Nanobody edits against the Spo0A C-terminal domain-containing protein from Bacillota

Target sequence: MDTAKAKKALKKLAKQKGISERAVRQEIEIAIQEAMKSPDPQAQAFWKSIPHKGEQPTPEEVITYIADMVKE

Starting nanobody (VHH): EVQLVESGGGLVQPGGSLRLSCAASGSPTIPLVSAWYRQAPGKGRELVAGINLLDETKYADSVKGRFTISRDNAKNTLYLQMNSLRPEDTAVYYCAFGVGFRRGYFLAGYWGQGTLVTVSS

Backbone model:
Amino acid sequence: MDTAKAKKALKKLAKQKGISERAVRQEIEIAIQEAMKSPDPQAQAFWKSIPHKGEQPTPEEVITYIADMVKE
Amino acid sequence: EVQLVESGGGLVQPGGSLRLSCAASGSPTIPLVSAWYRQAPGKGRELVAGINLLDETKYADSVKGRFTISRDNAKNTLYLQMNSLRPEDTAVYYCAFGVGFRRGYFLAGYWGQGTLVTVSS
Repeated sequence: MDTAKAKKALKKLAKQKGISERAVRQEIEIAIQEAMKSPDPQAQAFWKSIPHKGEQPTPEEVITYIADMVKE
Repeated sequence: EVQLVESGGGLVQPGGSLRLSCAASGSPTIPLVSAWYRQAPGKGRELVAGINLLDETKYADSVKGRFTISRDNAKNTLYLQMNSLRPEDTAVYYCAFGVGFRRGYFLAGYWGQGTLVTVSS
């Protein structure tokens, strides 16, 4: 999974919102954690399908995966 | 918790235009995917338009060329510009913040209460 575009998008988003990249990343991490609690089986299958290196997908991994799905 | 409030709906004649807004408040306020859905009387909810954090967009075939999704990240607001409206566009329009689309499904997110758009002469 190539996350270069996602990293650039986080930088752009930080400028647009007037906050640091760290703050943007933290907000997205919180959103991912909350979304992963959904009991919806389709949501759970979605989360399990995301490639990741650690215990949970990073913001960059999630953004990259979602962008690929939008192109479908 | 995120709260989504749609506005801008109303009664409009065929060929007219409306601009819908969806204001987001609460934490977190940065959605991975934002979308507009609509539900006409007696029908299921269908995707109208979506936009991701890369500003890539997807539209239903029935609205391509007439509707434009956009957002203002500074205001945490999602927009839908609807031009050349037709009677078949009559529906309750919902905004949604979440994490992705999967074959038209909007996955794990928040929904607004909806705003009614009626296109009638």

The site was a largely nonpolar, helical surface of this sporulation initiation factor domain protein. The binder's CDR1 lay against target Val24, Ile28 and Ile66, CDR2 against Ile63, Ala67 and Val70, and CDR3 against Gln42, Phe46 and Trp47. Numbering is sequential along each chain, not by an antibody scheme.

All structures and effects on binding were computed, not measured. Each variant was built on, and compared with, the best design so far, called the reference.

Variant 1. V33L+Y105L altered CDR1 Val33, which rested on target Ile66, and CDR3 Tyr105, which rested on target Gln42. Predicted engagement of the target was essentially unchanged, and the reference stayed. Leu33 only grazed target Ile66 and Val70, and Leu105 found no steady partner, suggesting that neither original contact was critical.

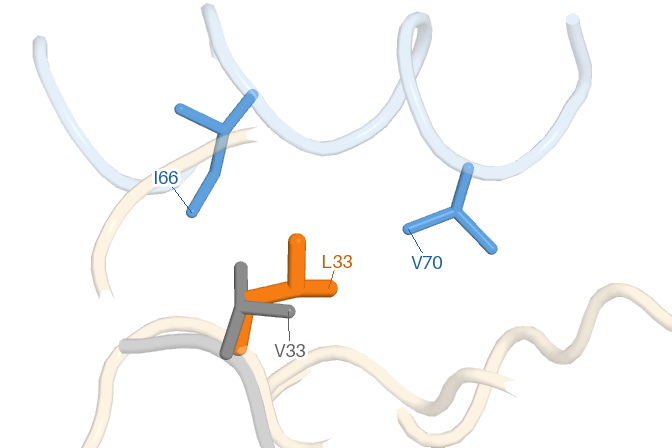
V33L beside target Ile66 and Val70, with the old side chain gray, the new one orange and target residues blue. Throughout, dashed lines are the polar contacts of just the one model drawn; a bond that most other predictions lack is treated as absent in the text.

Variant 2. V33P+E56D replaced the same valine and CDR2 Glu56, which skimmed target Ala67, Val70 and Lys71. The binder was predicted to hold on far more loosely than the reference, and both edits were dropped. No reliable pose emerged. Proline lacks a backbone NH and may have disturbed the fold, but the shorter acid could also have contributed.

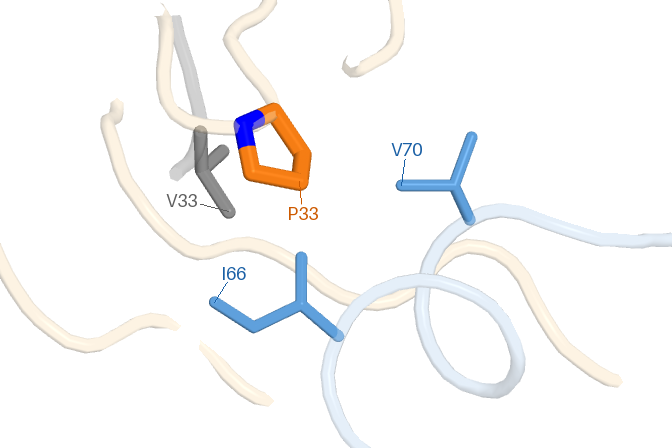
V33P with target Ile66 and Val70.

Variant 3. N52F put an aromatic ring in place of CDR2 Asn52, which lay against target Val70. The variant was expected to be an equivalent binder and was not kept. Phe52 reached target Ile66 as well, and binder Val99 picked up target Ala31, so added nonpolar contact was apparently not enough by itself.

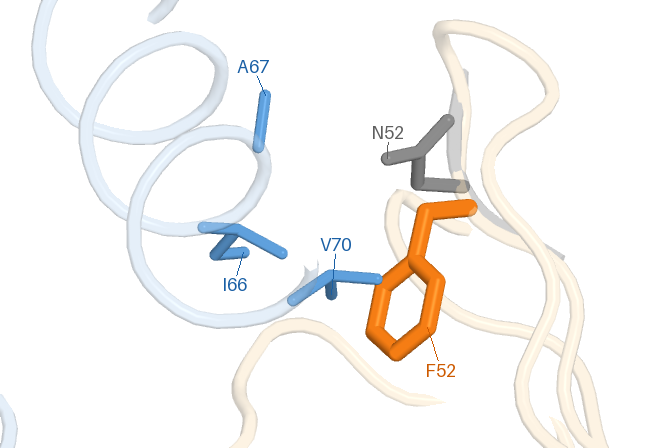
N52F with target Ile66, Ala67 and Val70.

Variant 4. D55T removed the charge of CDR2 Asp55, which formed a salt bridge with target Lys12. Modelled engagement stayed about level, leaving the reference in place. Thr55 made no lasting contact. The bridge was probably worth little, as is common where water competes for both charges.

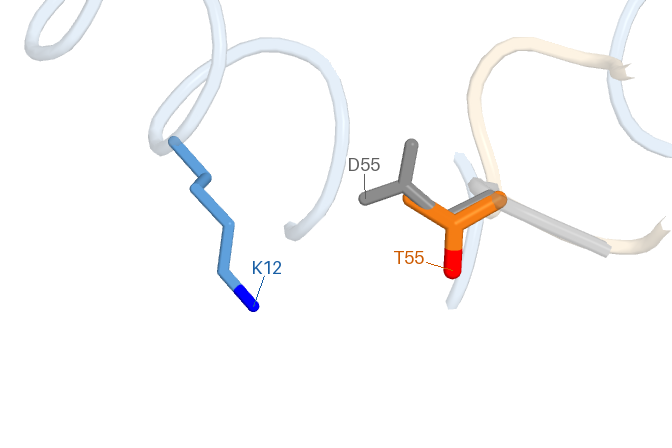
D55T with target Lys12.

Variant 5. L53W+R102E changed CDR2 Leu53, which sat on target Ile63, and CDR3 Arg102, which sat on target Met69. The computed hold was looser than that of the reference, which was retained. The complex could not be placed with confidence, so either the bulky indole or the charge reversal might have been responsible.

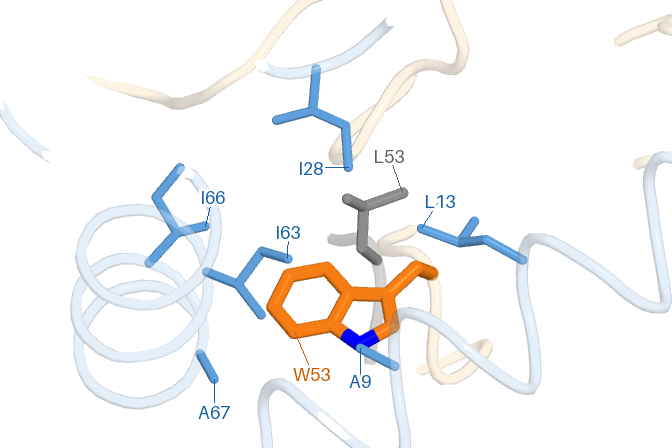
L53W among target Ala9, Leu13, Ile28, Ile63, Ile66 and Ala67.

Variant 6. L53F changed only the leucine on target Ile63. With it installed, the nanobody was predicted to be an inferior binder, and the edit was discarded. The pose was again uncertain. A rigid ring probably fitted this space less well than leucine, which could also account for the tryptophan result.

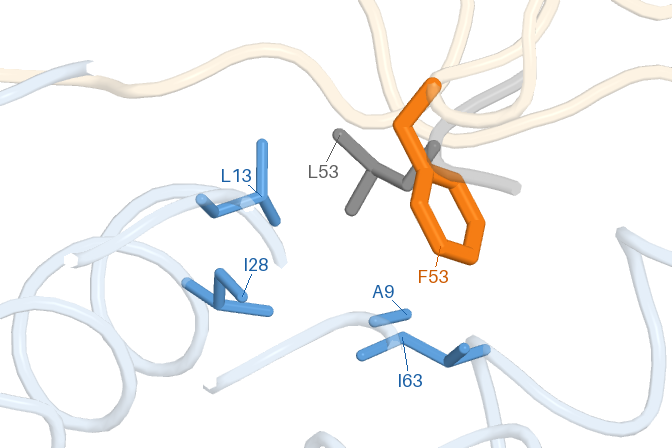
L53F among target Ala9, Leu13, Ile28 and Ile63.

Variant 7. R102K+Y105R edited the CDR3 residues touching target Met69 and Gln42, respectively. Predicted engagement persisted at about the same level, and neither edit was carried forward. Lys102 still lay on target Met69, while Arg105 hydrogen-bonded to target Gln42. Both positions seemed to tolerate a long, basic side chain in this background.

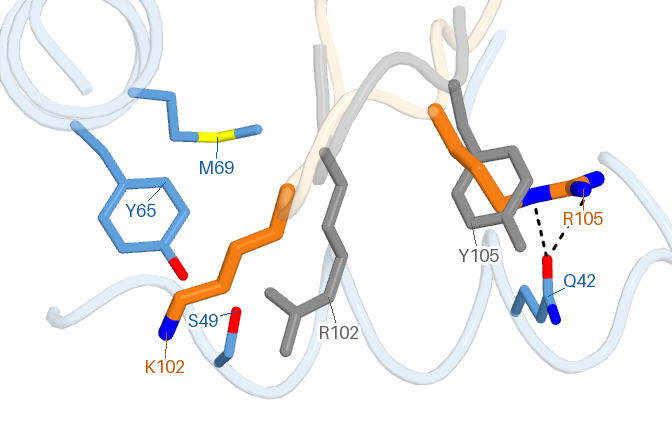
R102K+Y105R with target Gln42, Ser49, Tyr65 and Met69.

Variant 8. I30L+L53F combined the phenylalanine tried at target Ile63 with an isomer of CDR1 Ile30, which nestled among target Leu13, Lys17, Val24, Glu27 and Ile28. The modelled grip was looser, so the reference stood. No dependable pose was found. Because L53F alone had fared similarly, this said little about Leu30.

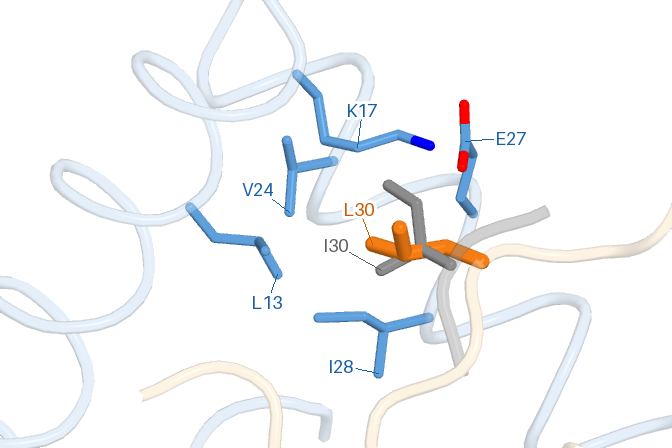
I30L among target Leu13, Lys17, Val24, Glu27 and Ile28.

Variant 9. L107Q+A108G altered CDR3 Leu107, which met target Gln42 and Phe46, and Ala108, which met target Ala35. The result was predicted to be an equivalent binder and was set aside. Gln107 lay against target Ala43 and Phe46, while Gly108 hardly reached Ala35. Glutamine's methylenes may have stood in for part of the leucine.

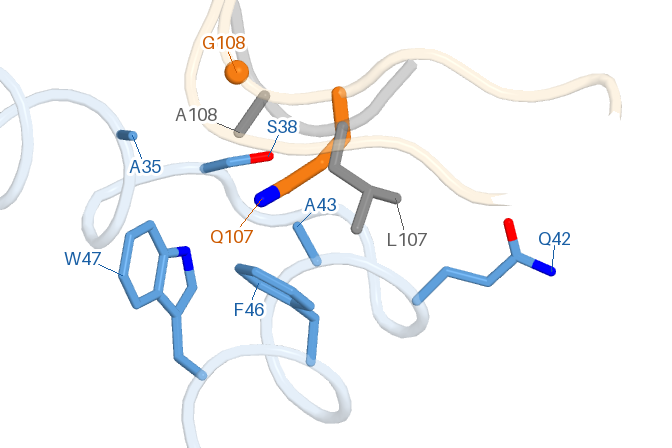
L107Q+A108G with target Ala35, Gln42, Ala43, Phe46 and Trp47.

Variant 10. N52T exchanged the CDR2 asparagine on target Val70 for a beta-branched residue. Predicted engagement intensified greatly, and this variant became the reference. Thr52 fitted against target Ile66, Ala67 and Val70. Binder Glu56 settled onto target Ala67 and Val70, and framework Asn73 onto target Gln16, while the contacts of binder Asp55 and Tyr105 lapsed. Threonine's compact shape, with a methyl for the nonpolar patch, probably seated CDR2 in a way that phenylalanine had not.

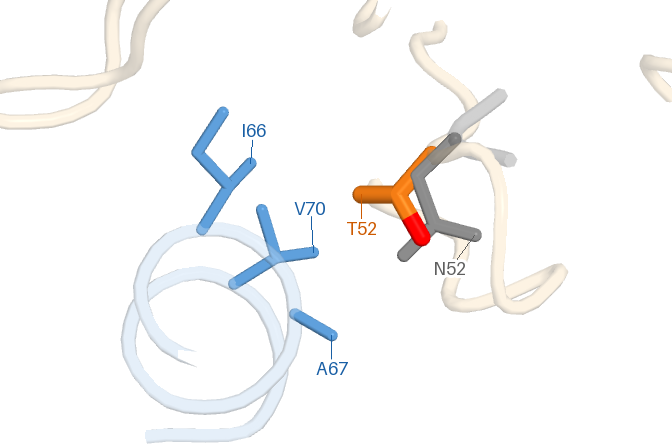
N52T with target Ile66, Ala67 and Val70.

Variant 11. L32E+L54I changed CDR1 Leu32, now surrounded by target Ile28, Ile32, Val62, Ile63 and Ile66, and CDR2 Leu54, which touched target Lys5, Ile63 and Ala67. The binder was expected to hold on more loosely, and the pair was rejected. Glu32 kept only target Val62 and Ile66, and Ile54 traded target Ile63 for Ala9. A carboxylate in such greasy surroundings was a plausible cost, though the edits were not separated.

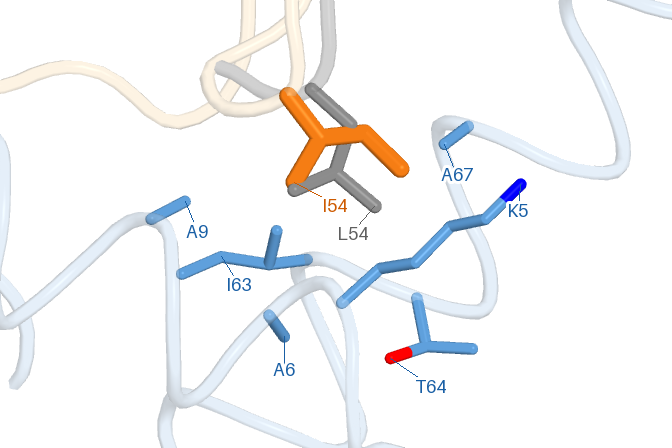
L54I with target Lys5, Ala9, Ile63 and Ala67.

Variant 12. T52L+T57M replaced CDR2 Thr52, on target Ile66, Ala67 and Val70, and Thr57, which brushed Val70. This was predicted to be a far inferior binder and was not adopted. Leu52 kept the same partners, but Met57 had no stable contact and binder Glu56 lost target Ala67 and Val70. The larger side chains may have displaced the loop, consistent with a preference for compactness at 52.

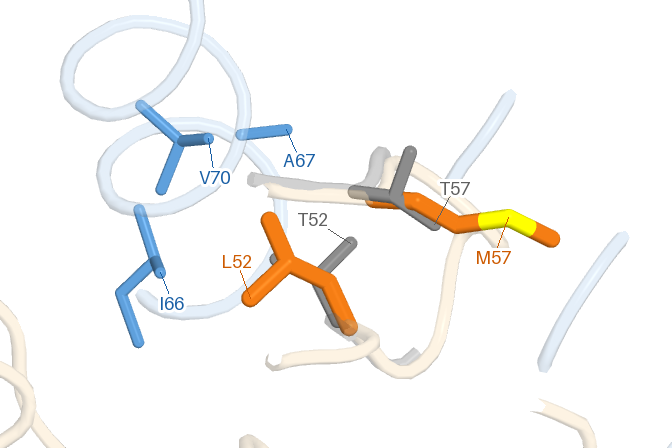
T52L+T57M with target Ile66, Ala67 and Val70.

Variant 13. F106N put a small amide in place of CDR3 Phe106, which leaned on target Val70. Computed engagement waned, and the phenylalanine was kept. Asn106 had no steady partner, and binder Arg102 lost the contacts it made in the reference with target Gln42, Ala45 and Phe46. The ring likely both covered the valine and braced CDR3.

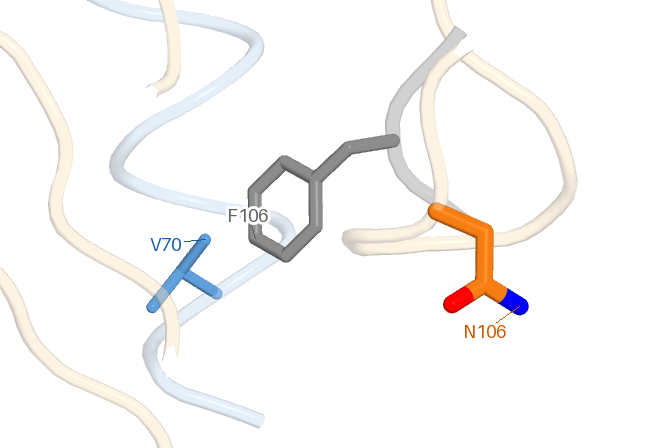
F106N with target Val70.

Variant 14. L32P substituted the CDR1 leucine in the target's aliphatic cluster around Val62. The predicted hold was about as tight as before, and the reference remained. Pro32 retained only target Val62, but binder Ser27 hydrogen-bonded to target Glu27, binder Pro28 met target Ala31, and binder Leu53 met target Ile28. These gains may have offset the loss, and proline brought no charge into the cluster.

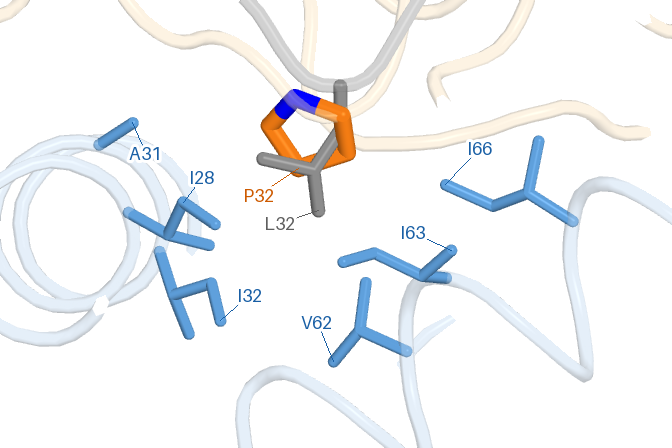
L32P among target Ile28, Ile32, Val62, Ile63 and Ile66.

Variant 15. L53P+R102K changed CDR2 Leu53, on target Ile63, and CDR3 Arg102, which hydrogen-bonded to target Gln42 and lay along Ala45 and Phe46. The variant was modelled as a far inferior binder and was dropped. Pro53 still touched target Ile63, but binder Thr52 lost target Ile66, binder Asn73 lost its backbone hydrogen bond to target Lys17, and Lys102 shifted to target Met69. Proline may have distorted CDR2, although the lysine, tolerated earlier, now also gave up arginine's newer contacts.

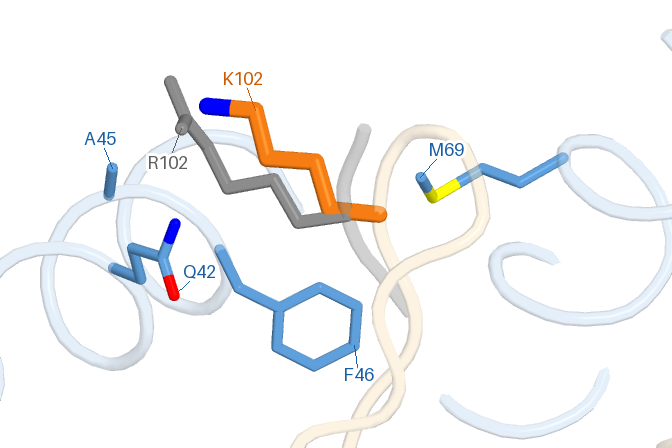
R102K with target Gln42, Ala45, Phe46 and Met69.

Variant 16. I30K+R102Y replaced the CDR1 isoleucine wedged near target Val24 and Ile28, and the CDR3 arginine bonded to target Gln42. Predicted engagement fell sharply, so the reference was kept. Lys30 touched only target Leu13, and binder Asn73 loosened from target Gln16 and Lys17. Tyr102 preserved target Ala45 and Phe46 without the hydrogen bond. A charge in a nonpolar recess beside target Lys17 was a likely problem, but was not tested alone.

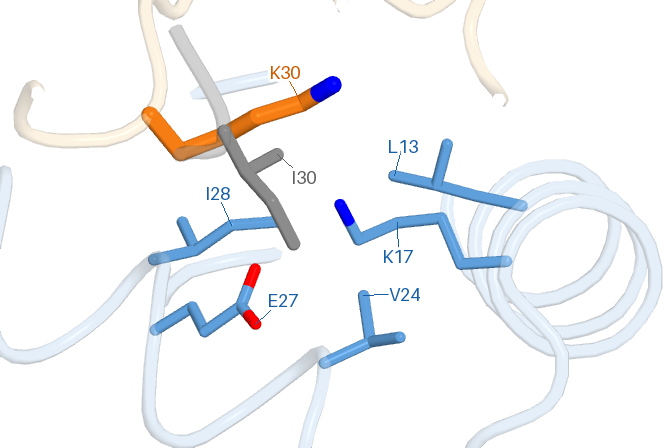
I30K among target Leu13, Lys17, Val24, Glu27 and Ile28.

Variant 17. P28S+T29F altered CDR1 Pro28, which had no steady contact in the reference, and Thr29, which made a backbone hydrogen bond with target Glu27. The binder was predicted to hold on more tightly and became the new reference. Ser28 lay against target Glu27 and hydrogen-bonded to it, while Phe29 covered target Ala31. Binder Leu53 took over target Leu13 from binder Ile30. A donor facing the acid and a ring over the alanine both made chemical sense, and either could have driven the gain.

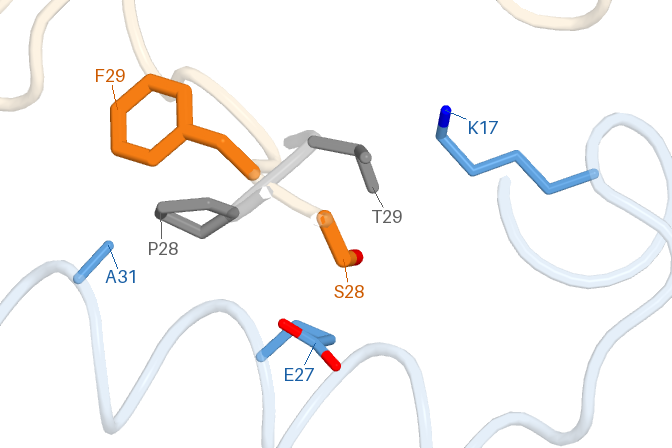
P28S+T29F with target Lys17, Glu27 and Ala31.

Variant 18. S28P+E56D restored proline in place of the CDR1 serine bonded to target Glu27 and shortened CDR2 Glu56, which lay along target Ala67, Val70 and Lys71. The variant was expected to be an inferior binder and was not kept. Pro28 scarcely reached target Glu27, and Asp56 formed a salt bridge with target Lys71 but left Val70. The new ion pair apparently did not repay the lost hydrogen bond and packing.

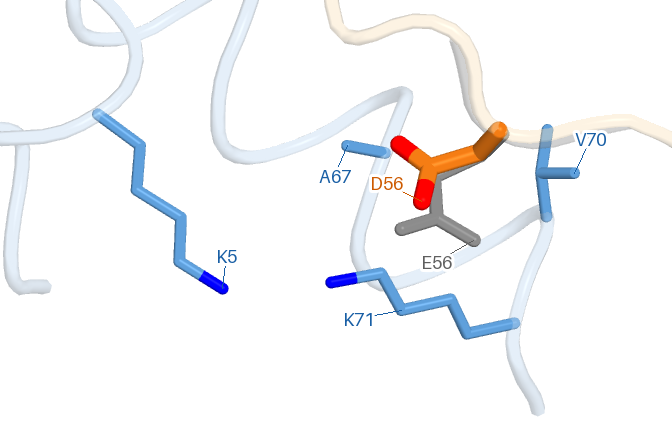
E56D with target Lys5, Ala67, Val70 and Lys71.

The best design was variant 17, carrying P28S+T29F+N52T. It had a confidently modelled interface and was predicted to bind far better than the starting nanobody.

Final sequence: EVQLVESGGGLVQPGGSLRLSCAASGSSFIPLVSAWYRQAPGKGRELVAGITLLDETKYADSVKGRFTISRDNAKNTLYLQMNSLRPEDTAVYYCAFGVGFRRGYFLAGYWGQGTLVTVSS

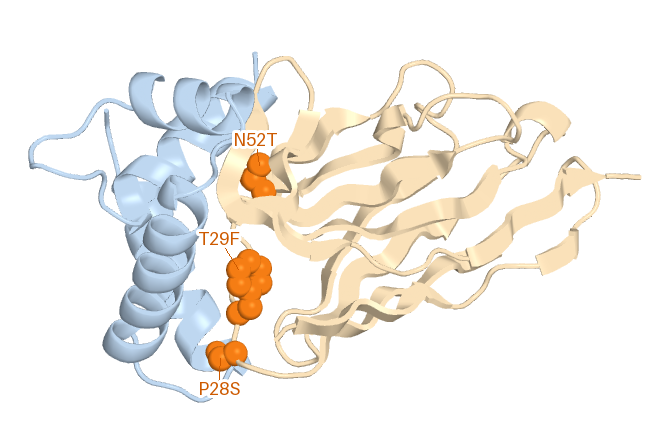
The final complex, with the target pale blue, the binder pale orange and side chains that differ from the start as orange spheres.

Overall, the predictions favored close-fitting nonpolar contact over added bulk or salt bridges. The clearest preferences on the binder were compact threonine at 52 against target Ile66 and Val70, phenylalanine at 106 on target Val70, and leucine rather than an aromatic ring at 53 by target Ile63. Evidence from paired edits also favored Ser28 with Phe29 facing target Glu27 and Ala31, Ile30 by target Val24 and Ile28, an uncharged residue at 32, Glu56 along target Val70, and Arg102 at target Gln42. Framework Asn73 and Asn76 supplied hydrogen bonds to target Gln16 and Lys17 but were never edited. Binder positions 55, 105, 107 and 108 tolerated the changes tried in the starting design. Besides rings at 53 and a small polar residue at 106, the predictions argued, less certainly, against charges at 30 or 32, proline at 33 or 53, and enlarging 52 and 57 together.